The target was the twitching motility protein PilT from Desulfitobacteriaceae.

Target sequence: MILHVLSIVLVEAYWVLRKIYNFDKKMILGVFEDFIEADGVELEEDGLVQRVLACFRRVNVDLVDVYLAERSRSPALSVLTWNAEDFRKLECEFYRPQDLR

Starting binder sequence: NMEEIVKRLGQAFEKLDEIAKNSKNEKVKIMAILVATVGKHQFKIYMKNSELLEELLKALQKFIKKLEKQ

Computed backbone of the complex, before any changes:
Amino acid sequence: MILHVLSIVLVEAYWVLRKIYNFDKKMILGVFEDFIEADGVELEEDGLVQRVLACFRRVNVDLVDVYLAERSRSPALSVLTWNAEDFRKLECEFYRPQDLR
Amino acid sequence: NMEEIVKRLGQAFEKLDEIAKNSKNEKVKIMAILVATVGKHQFKIYMKNSELLEELLKALQKFIKKLEKQ
Repeated sequence: MILHVLSIVLVEAYWVLRKIYNFDKKMILGVFEDFIEADGVELEEDGLVQRVLACFRRVNVDLVDVYLAERSRSPALSVLTWNAEDFRKLECEFYRPQDLR
Repeated sequence: NMEEIVKRLGQAFEKLDEIAKNSKNEKVKIMAILVATVGKHQFKIYMKNSELLEELLKALQKFIKKLEKQ
């Protein structure tokens, strides 16, 4: 186990590949799935990353927000966000700041 | 020594960049960029530990060999 992969580094790598290099989302995710299963790769938060990638394939929501939503499920937390539209798609518990006063 | 390990890591990152720029296979280009991104962050974490940096170098070289076969 030689490359230690943090979830935040995968988020950075996705952003670079998508926004700087303009590779297709589906192609990037296919490579990510191959990479996380490769010999010599160890993921931090392996279960979380698997859920995040699975969800991210299904939605048109920024990867950072998908990560936040999935991380919020265990332990069960609520997300504070101004972006109710996207978080509704993620089906997690969220509030807008105005909902809390 | 530390200086030699760091030099060889720089060469590995340069090779990954060459693969990213020159490969005709988009999946190989994406993998090269991904491996380099992860490796650079891990390098920052390991920076003062020559044993861990040598482990990182071996991991990058293993990926480079795999990518060059594709």

Nothing was measured in a lab; every structure and every effect described here was computed.

## Variant 1: T37I and K62F

Put simply, T37I and K62F together were predicted to make the binder hold the target more tightly. In the binder's second helix, Thr37 had rested against target Ala13, and Ile37 reached Val16 as well. In the third helix, Lys62 had only grazed target Asp39, whereas Phe62 lay against both Asp39 and Met1. Binder Ile33 also picked up target Phe23.

Both swaps added nonpolar surface that the target could cover, a plausible source of the gain, though neither could be credited alone. This variant became the current lead.

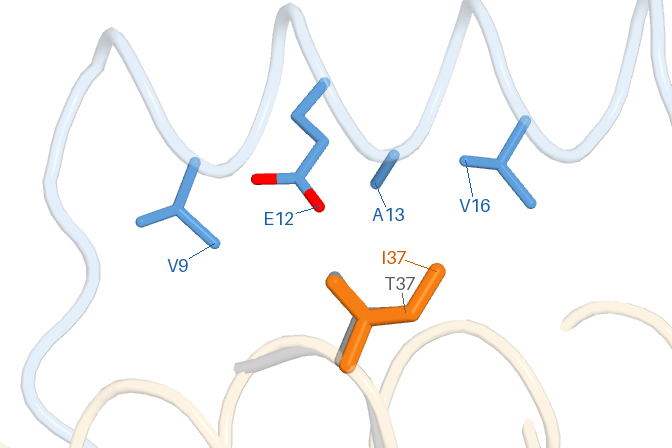
T37I, with the old side chain in gray, the new one in orange and target Val9, Glu12, Ala13 and Val16 in blue. Here and below, any dashes link polar atoms that lie close in one sampled model; the discussion ignores those that don't recur across predictions.

## Variant 2: K29Q

Our calculations indicated that K29Q was neutral toward complex formation. Lys29, early in the second helix, had leaned on target Phe23, and glutamine did the same, while binder Val38 gained a contact with target Leu3. Either side chain can lay its methylene groups against a ring, so the positive charge seemed unnecessary. The current lead kept Lys29.

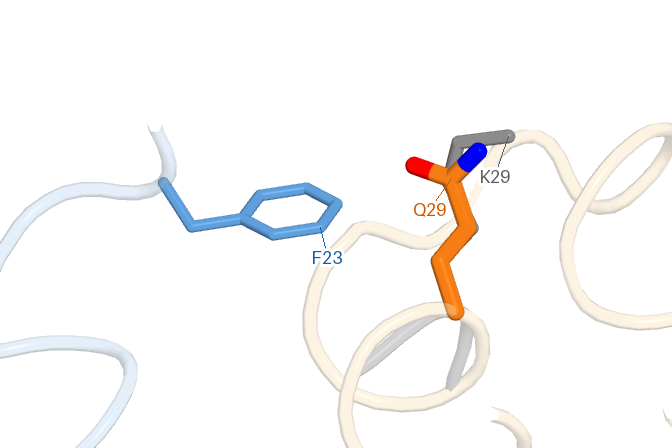
K29Q beside target Phe23.

## Variant 3: I33E

Computed for I33E: weaker binding to the target. Ile33, on the second helix, had nestled among target Leu17, Tyr21 and Phe23. Glutamate still met Leu17 and Tyr21 but lost Phe23. New contacts from binder Glu26 to target Met27 and from binder Ala59 to target Ile2 did not compensate. The likely cost was a carboxylate partly stripped of water in a nonpolar patch. The swap was dropped.

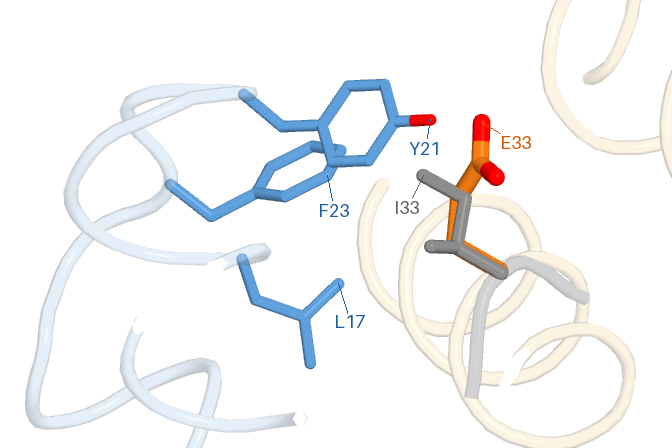
I33E with target Leu17, Tyr21 and Phe23.

## Variant 4: K58V and A59Q

Put simply, K58V with A59Q left the predicted grip on the target about as before. Both sat in the third helix. Lys58 had brushed target Met1, and valine found no lasting partner. Ala59 had touched target Met1 and Leu3; glutamine kept Leu3, reached Gly40 and hydrogen-bonded to the backbone of Asp39.

Elsewhere, binder Glu26 and Met31 gained target Met27 and Asp34, respectively. Binder Gln42 lost its hydrogen bond to target Ile2 and its packing against His4, and binder Phe62 left Met1. Gains and losses may have cancelled, and neither swap was kept.

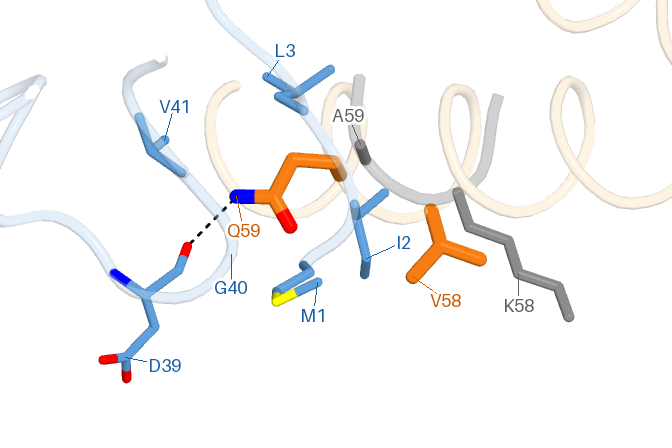
K58V and A59Q near target Met1, Leu3, Asp39 and Gly40.

## Variant 5: Q42D

Our calculations indicated that Q42D favored complex formation. Gln42, late in the second helix, had hydrogen-bonded to the backbone of target Ile2 and His4 and lain against Leu3 and His4. The shorter aspartate kept only its contacts with His4, including the backbone bond. Meanwhile binder Glu26, Val38 and Glu55 gained target Met27, Leu3 and Met1, respectively, and binder His41 stopped packing against target Glu12.

A compact carboxylate is a good acceptor for a backbone NH, and it may have let the target's N-terminal segment settle closer to the third helix. The contacts at position 42 alone did not explain the gain. This variant became the current lead.

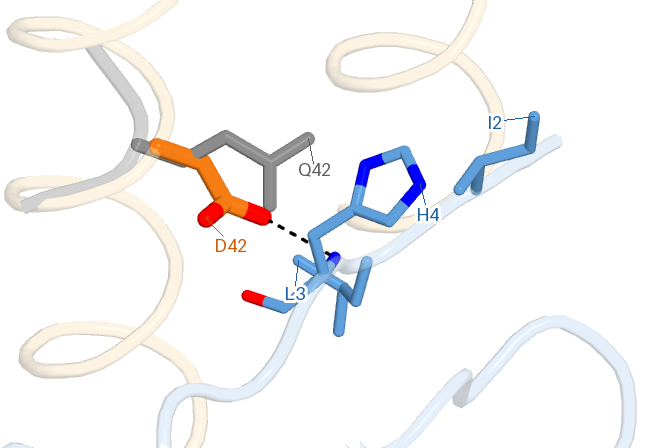
Q42D beside target Ile2, Leu3 and His4.

## Variant 6: M47Q and A59F

Computed for M47Q with A59F: weaker binding to the target. Position 47, in a binder loop, had no stable target contact with either side chain. Phe59 kept alanine's contacts with target Met1 and Leu3 and added Val41. However, binder Asp42 lost its hydrogen bond and packing with target His4, touching Leu3 instead, and binder Glu55 lost its backbone-to-backbone bond with target Ile2.

The ring may have displaced the target's N-terminal segment, but this pair could not separate the effects of the two swaps. Both were discarded.

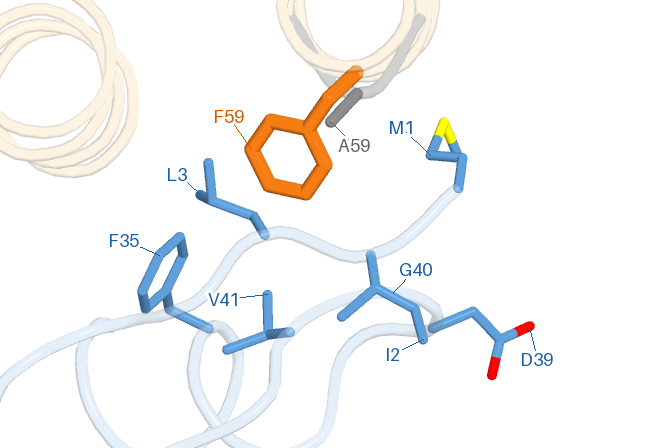
A59F among target Met1, Leu3, Phe35 and Val41.

## Variant 7: A59F

Put simply, A59F alone was predicted to loosen the binder's hold. The ring touched target Phe35 and Val41 in addition to Met1 and Leu3, and binder Asp42 gained Leu3. Yet the backbone bond between binder Glu55 and target Ile2 vanished again, while binder Lys58 lost Met1 and binder Phe63 lost Leu3.

A59F was therefore enough to do harm without M47Q. Since flexible glutamine had been tolerated here in variant 4, the trouble was probably a rigid, bulky ring crowding its neighbors. Ala59 stayed.

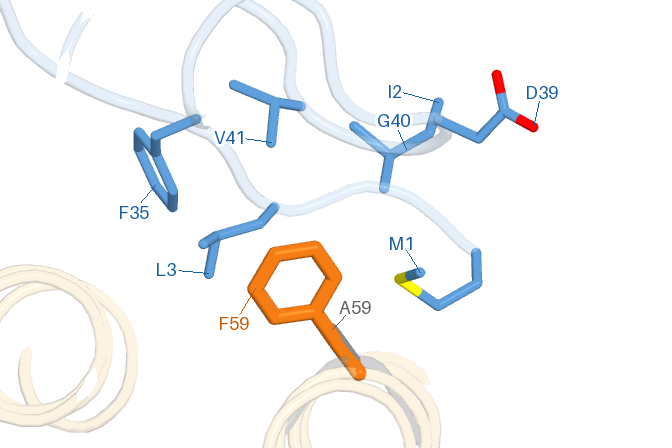
A59F with target Met1, Ile2, Leu3, Phe35 and Val41.

## Variant 8: K58E and K69A

Our calculations indicated that K58E with K69A had no real effect on complex formation. Glu58 rested on target Met1 as lysine had. Position 69, at the end of the third helix, stayed clear of the target before and after. Binder Glu26 lost target Met27. Neither lysine appeared to supply an important charge interaction, and the current lead was unchanged.

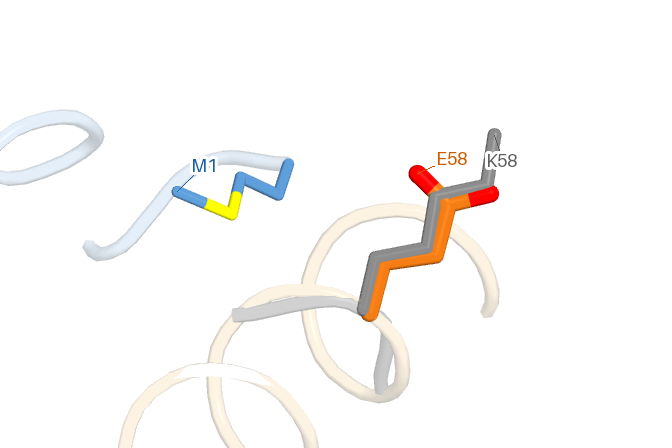
K58E next to target Met1.

## Variant 9: K58E

Computed for K58E alone: essentially unaltered binding. The contact with target Met1 again survived, and binder Glu26 again let go of target Met27. This argued against two opposing effects having cancelled in the previous pair. Position 58 seemed to touch Met1 without regard to charge, and the swap was not adopted.

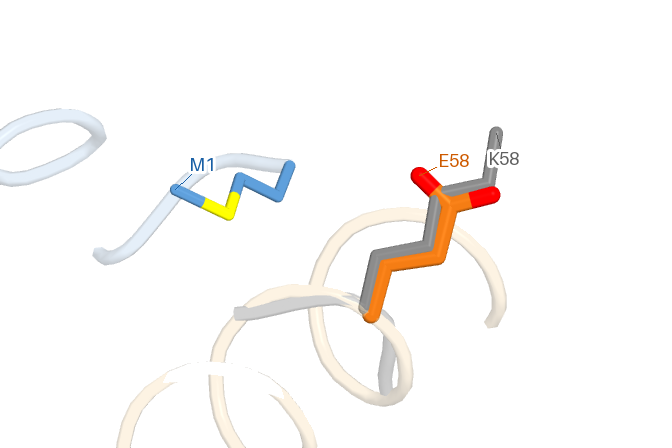
K58E and target Met1.

## Variant 10: M31A and I33V

Put simply, M31A and I33V were predicted to leave the binder sticking much as before. Both shortened side chains on the second helix. Met31 had covered target Val31 and Phe35, whereas alanine only skimmed Val31. Val33 held target Leu17 and Tyr21 but not Phe23. Binder Ala59 gained target Ile2.

Valine gave up the same contact that glutamate had in variant 3, suggesting that the earlier penalty came from glutamate's chemistry more than from losing Phe23. Neither swap was carried forward.

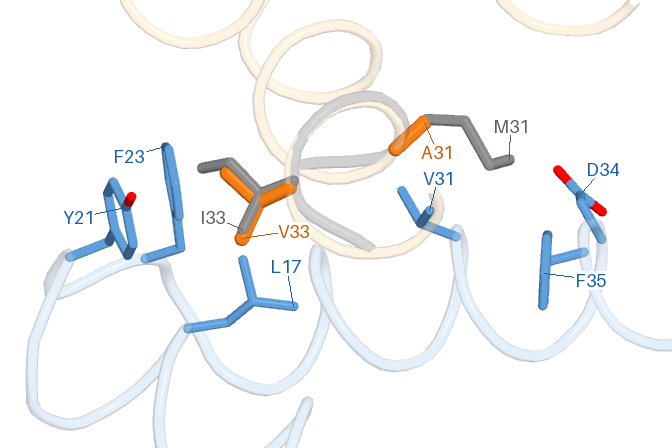
M31A and I33V facing target Leu17, Tyr21, Phe23, Val31 and Phe35.

## Variant 11: H41G

Our calculations indicated that H41G neither favored nor disfavored complex formation. His41, on the second helix, had touched target Val9 and hydrogen-bonded to Glu12. Glycine did neither, and binder Glu26 lost target Met27. The hydrogen bond apparently added little, perhaps because water could serve Glu12 about as well. The current lead retained His41.

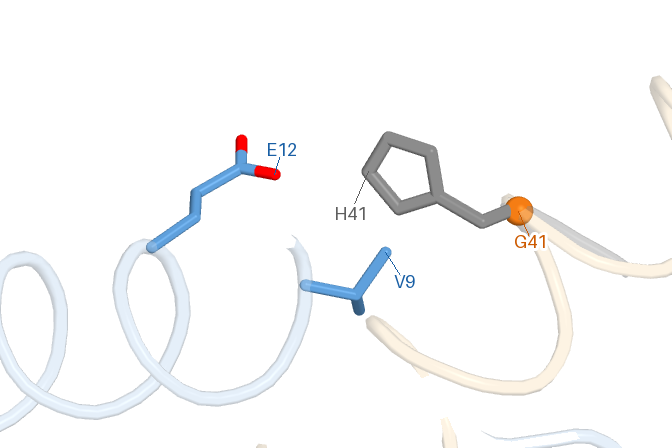
H41G opposite target Val9 and Glu12.

## Variant 12: V6I

Computed for V6I: about the same binding. This position in the first helix had no persistent target contact as valine or isoleucine. An extra methylene away from the interface presumably gave the target nothing to use, and the swap was set aside.

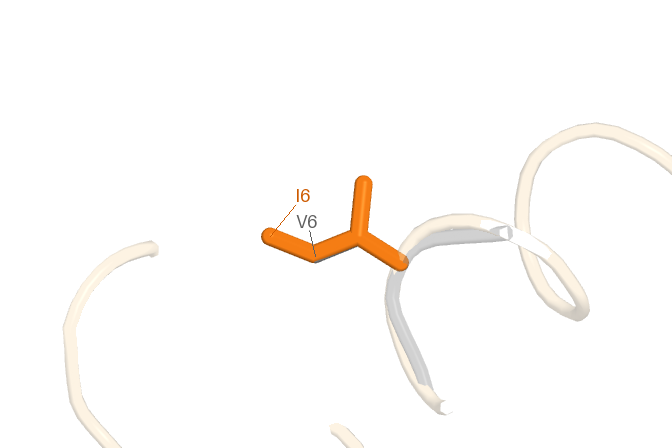
V6I, with no target residue near enough to draw.

## Variant 13: M2K

Put simply, M2K made no difference to how tightly the binder was predicted to stick. Neither methionine nor lysine at the start of the first helix engaged the target, which probably explained why the added charge went unnoticed. Met2 remained.

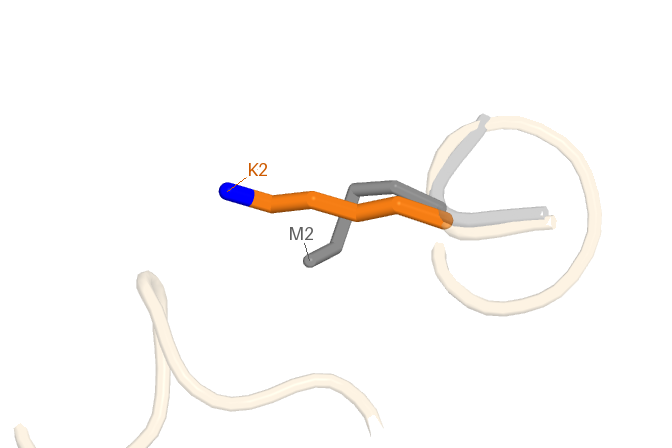
M2K, too far from the target for any of its residues to be drawn.

## Variant 14: Y46W

Our calculations indicated that Y46W was neutral toward complex formation. Tyr46, at the end of the second helix, had lain against target His4 and hydrogen-bonded to it. Tryptophan gave up that bond but touched both His4 and Ile2. Broader packing may have offset the lost polar contact. The current lead kept tyrosine.

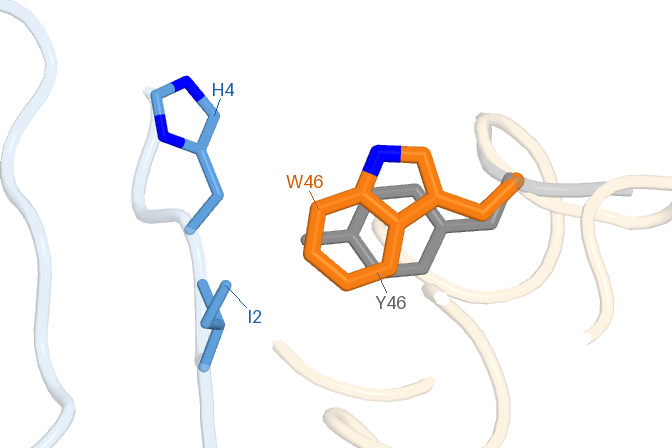
Y46W beside target Ile2 and His4.

## Variant 15: I37W

Computed for I37W: little change in binding. Tryptophan preserved isoleucine's contacts with target Ala13 and Val16, extended to Glu12 and hydrogen-bonded to the backbone of Val9. Binder His41 lost its hydrogen bond to Glu12. This stretch of target helix seemed to have room for a large ring without rewarding it, so Ile37 stayed.

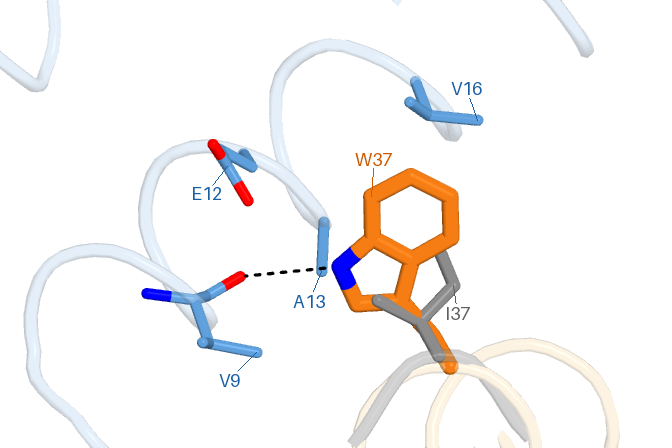
I37W against target Val9, Glu12, Ala13 and Val16.

## Variant 16: L56N

Put simply, L56N left the binder's modelled hold about where it was. Leu56, in the third helix, had made only glancing contact with target Ile2 and Leu3. Asparagine hydrogen-bonded to the backbone of Ile2, but that bond may only have repaid the cost of taking an amide out of water. The swap was not kept.

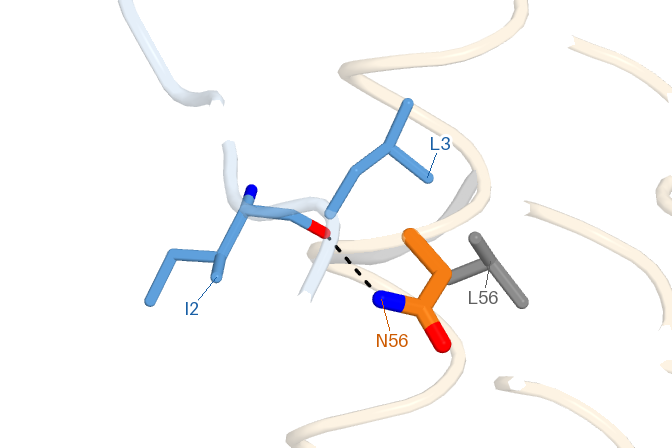
L56N near target Ile2 and Leu3.

## Variant 17: F62S

Our calculations indicated that F62S had little bearing on complex formation. Serine still touched target Met1, as the ring had, although binder Glu26 lost target Met27 and binder Ala59 lost Leu3. The ring thus looked dispensable in the current lead. That hinted that T37I mattered more in variant 1, but T37I was never tested alone. Phe62 was retained.

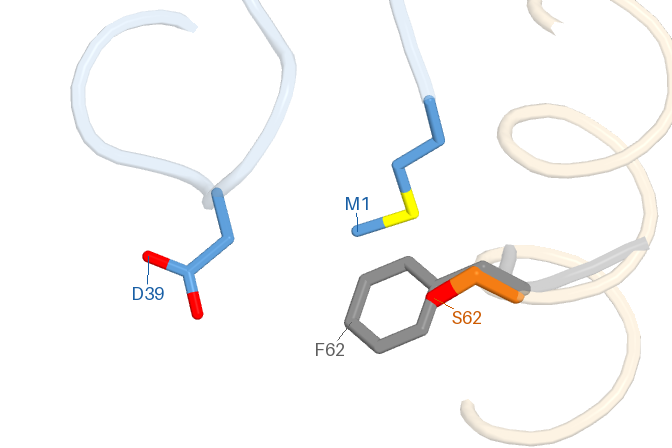
F62S with target Met1 and Asp39.

## Variant 18: E26D

Computed for E26D: practically unchanged binding. At the start of the second helix, aspartate met target Phe23 and Met27 just as glutamate had, while binder Ile33 lost Phe23. This edge of the interface seemed to accept either length of acidic side chain, and the swap was not adopted.

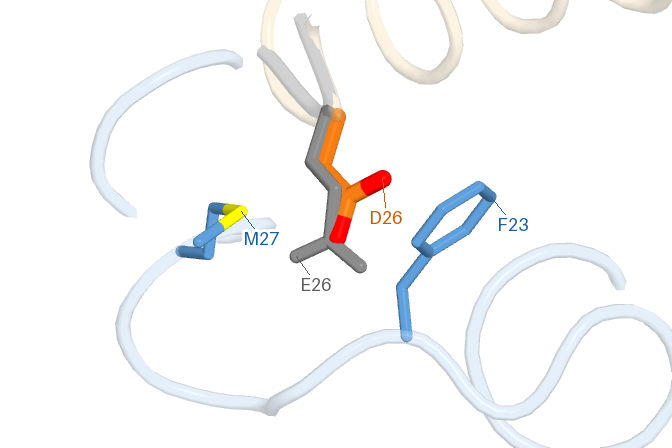
E26D beside target Phe23 and Met27.

## The final design

The best design was variant 5, carrying T37I, K62F and Q42D. It was predicted to bind far better than the starting binder, and its interface was modelled with confidence.

Final binder sequence: NMEEIVKRLGQAFEKLDEIAKNSKNEKVKIMAILVAIVGKHDFKIYMKNSELLEELLKALQFFIKKLEKQ

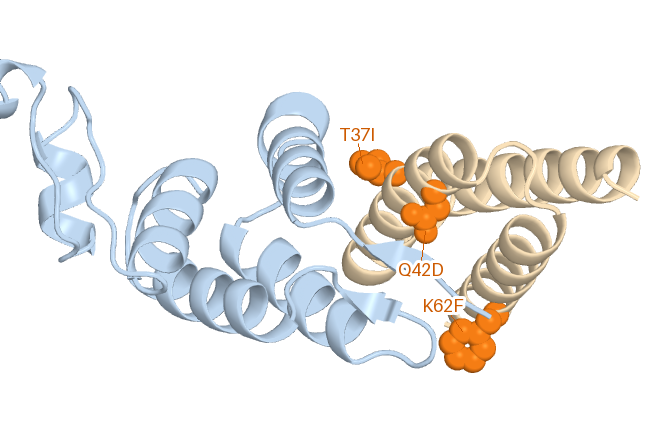
The whole final complex, with the target in pale blue, the binder in pale orange and the side chains that differ from the start as orange spheres.

## What the predictions favored

The predictions favored a nonpolar face on the binder's second helix. Ile30, Ile33, Leu34, Val35, Ile37 and Val38 covered a target surface that included Ala13, Val16, Leu17, Tyr21, Phe23, Val31, Phe32 and Phe35. From the third helix, binder Phe63 met target Leu3, Phe35, Ala38 and Val41. Positions 30, 34, 35, 38 and 63 were never varied, so their importance was inferred from contacts alone. Position 33 accepted isoleucine or, alongside M31A, valine, and position 37 did equally well with isoleucine or tryptophan.

At the target's N-terminal segment, the predictions favored a short acceptor, Asp42, facing the backbone of His4. They also favored leaving room at binder position 59, where alanine sufficed, so that binder Glu55 could pair with the backbone of target Ile2. Binder positions 26, 29, 31, 41, 46, 56, 58 and 62 tolerated the swaps tried, as did those at 2, 6 and 69, away from the target.

The features to avoid were a negative charge at position 33 and a bulky ring at position 59. Extra contacts alone did not improve predicted binding, and were best not bought by disturbing those already in place.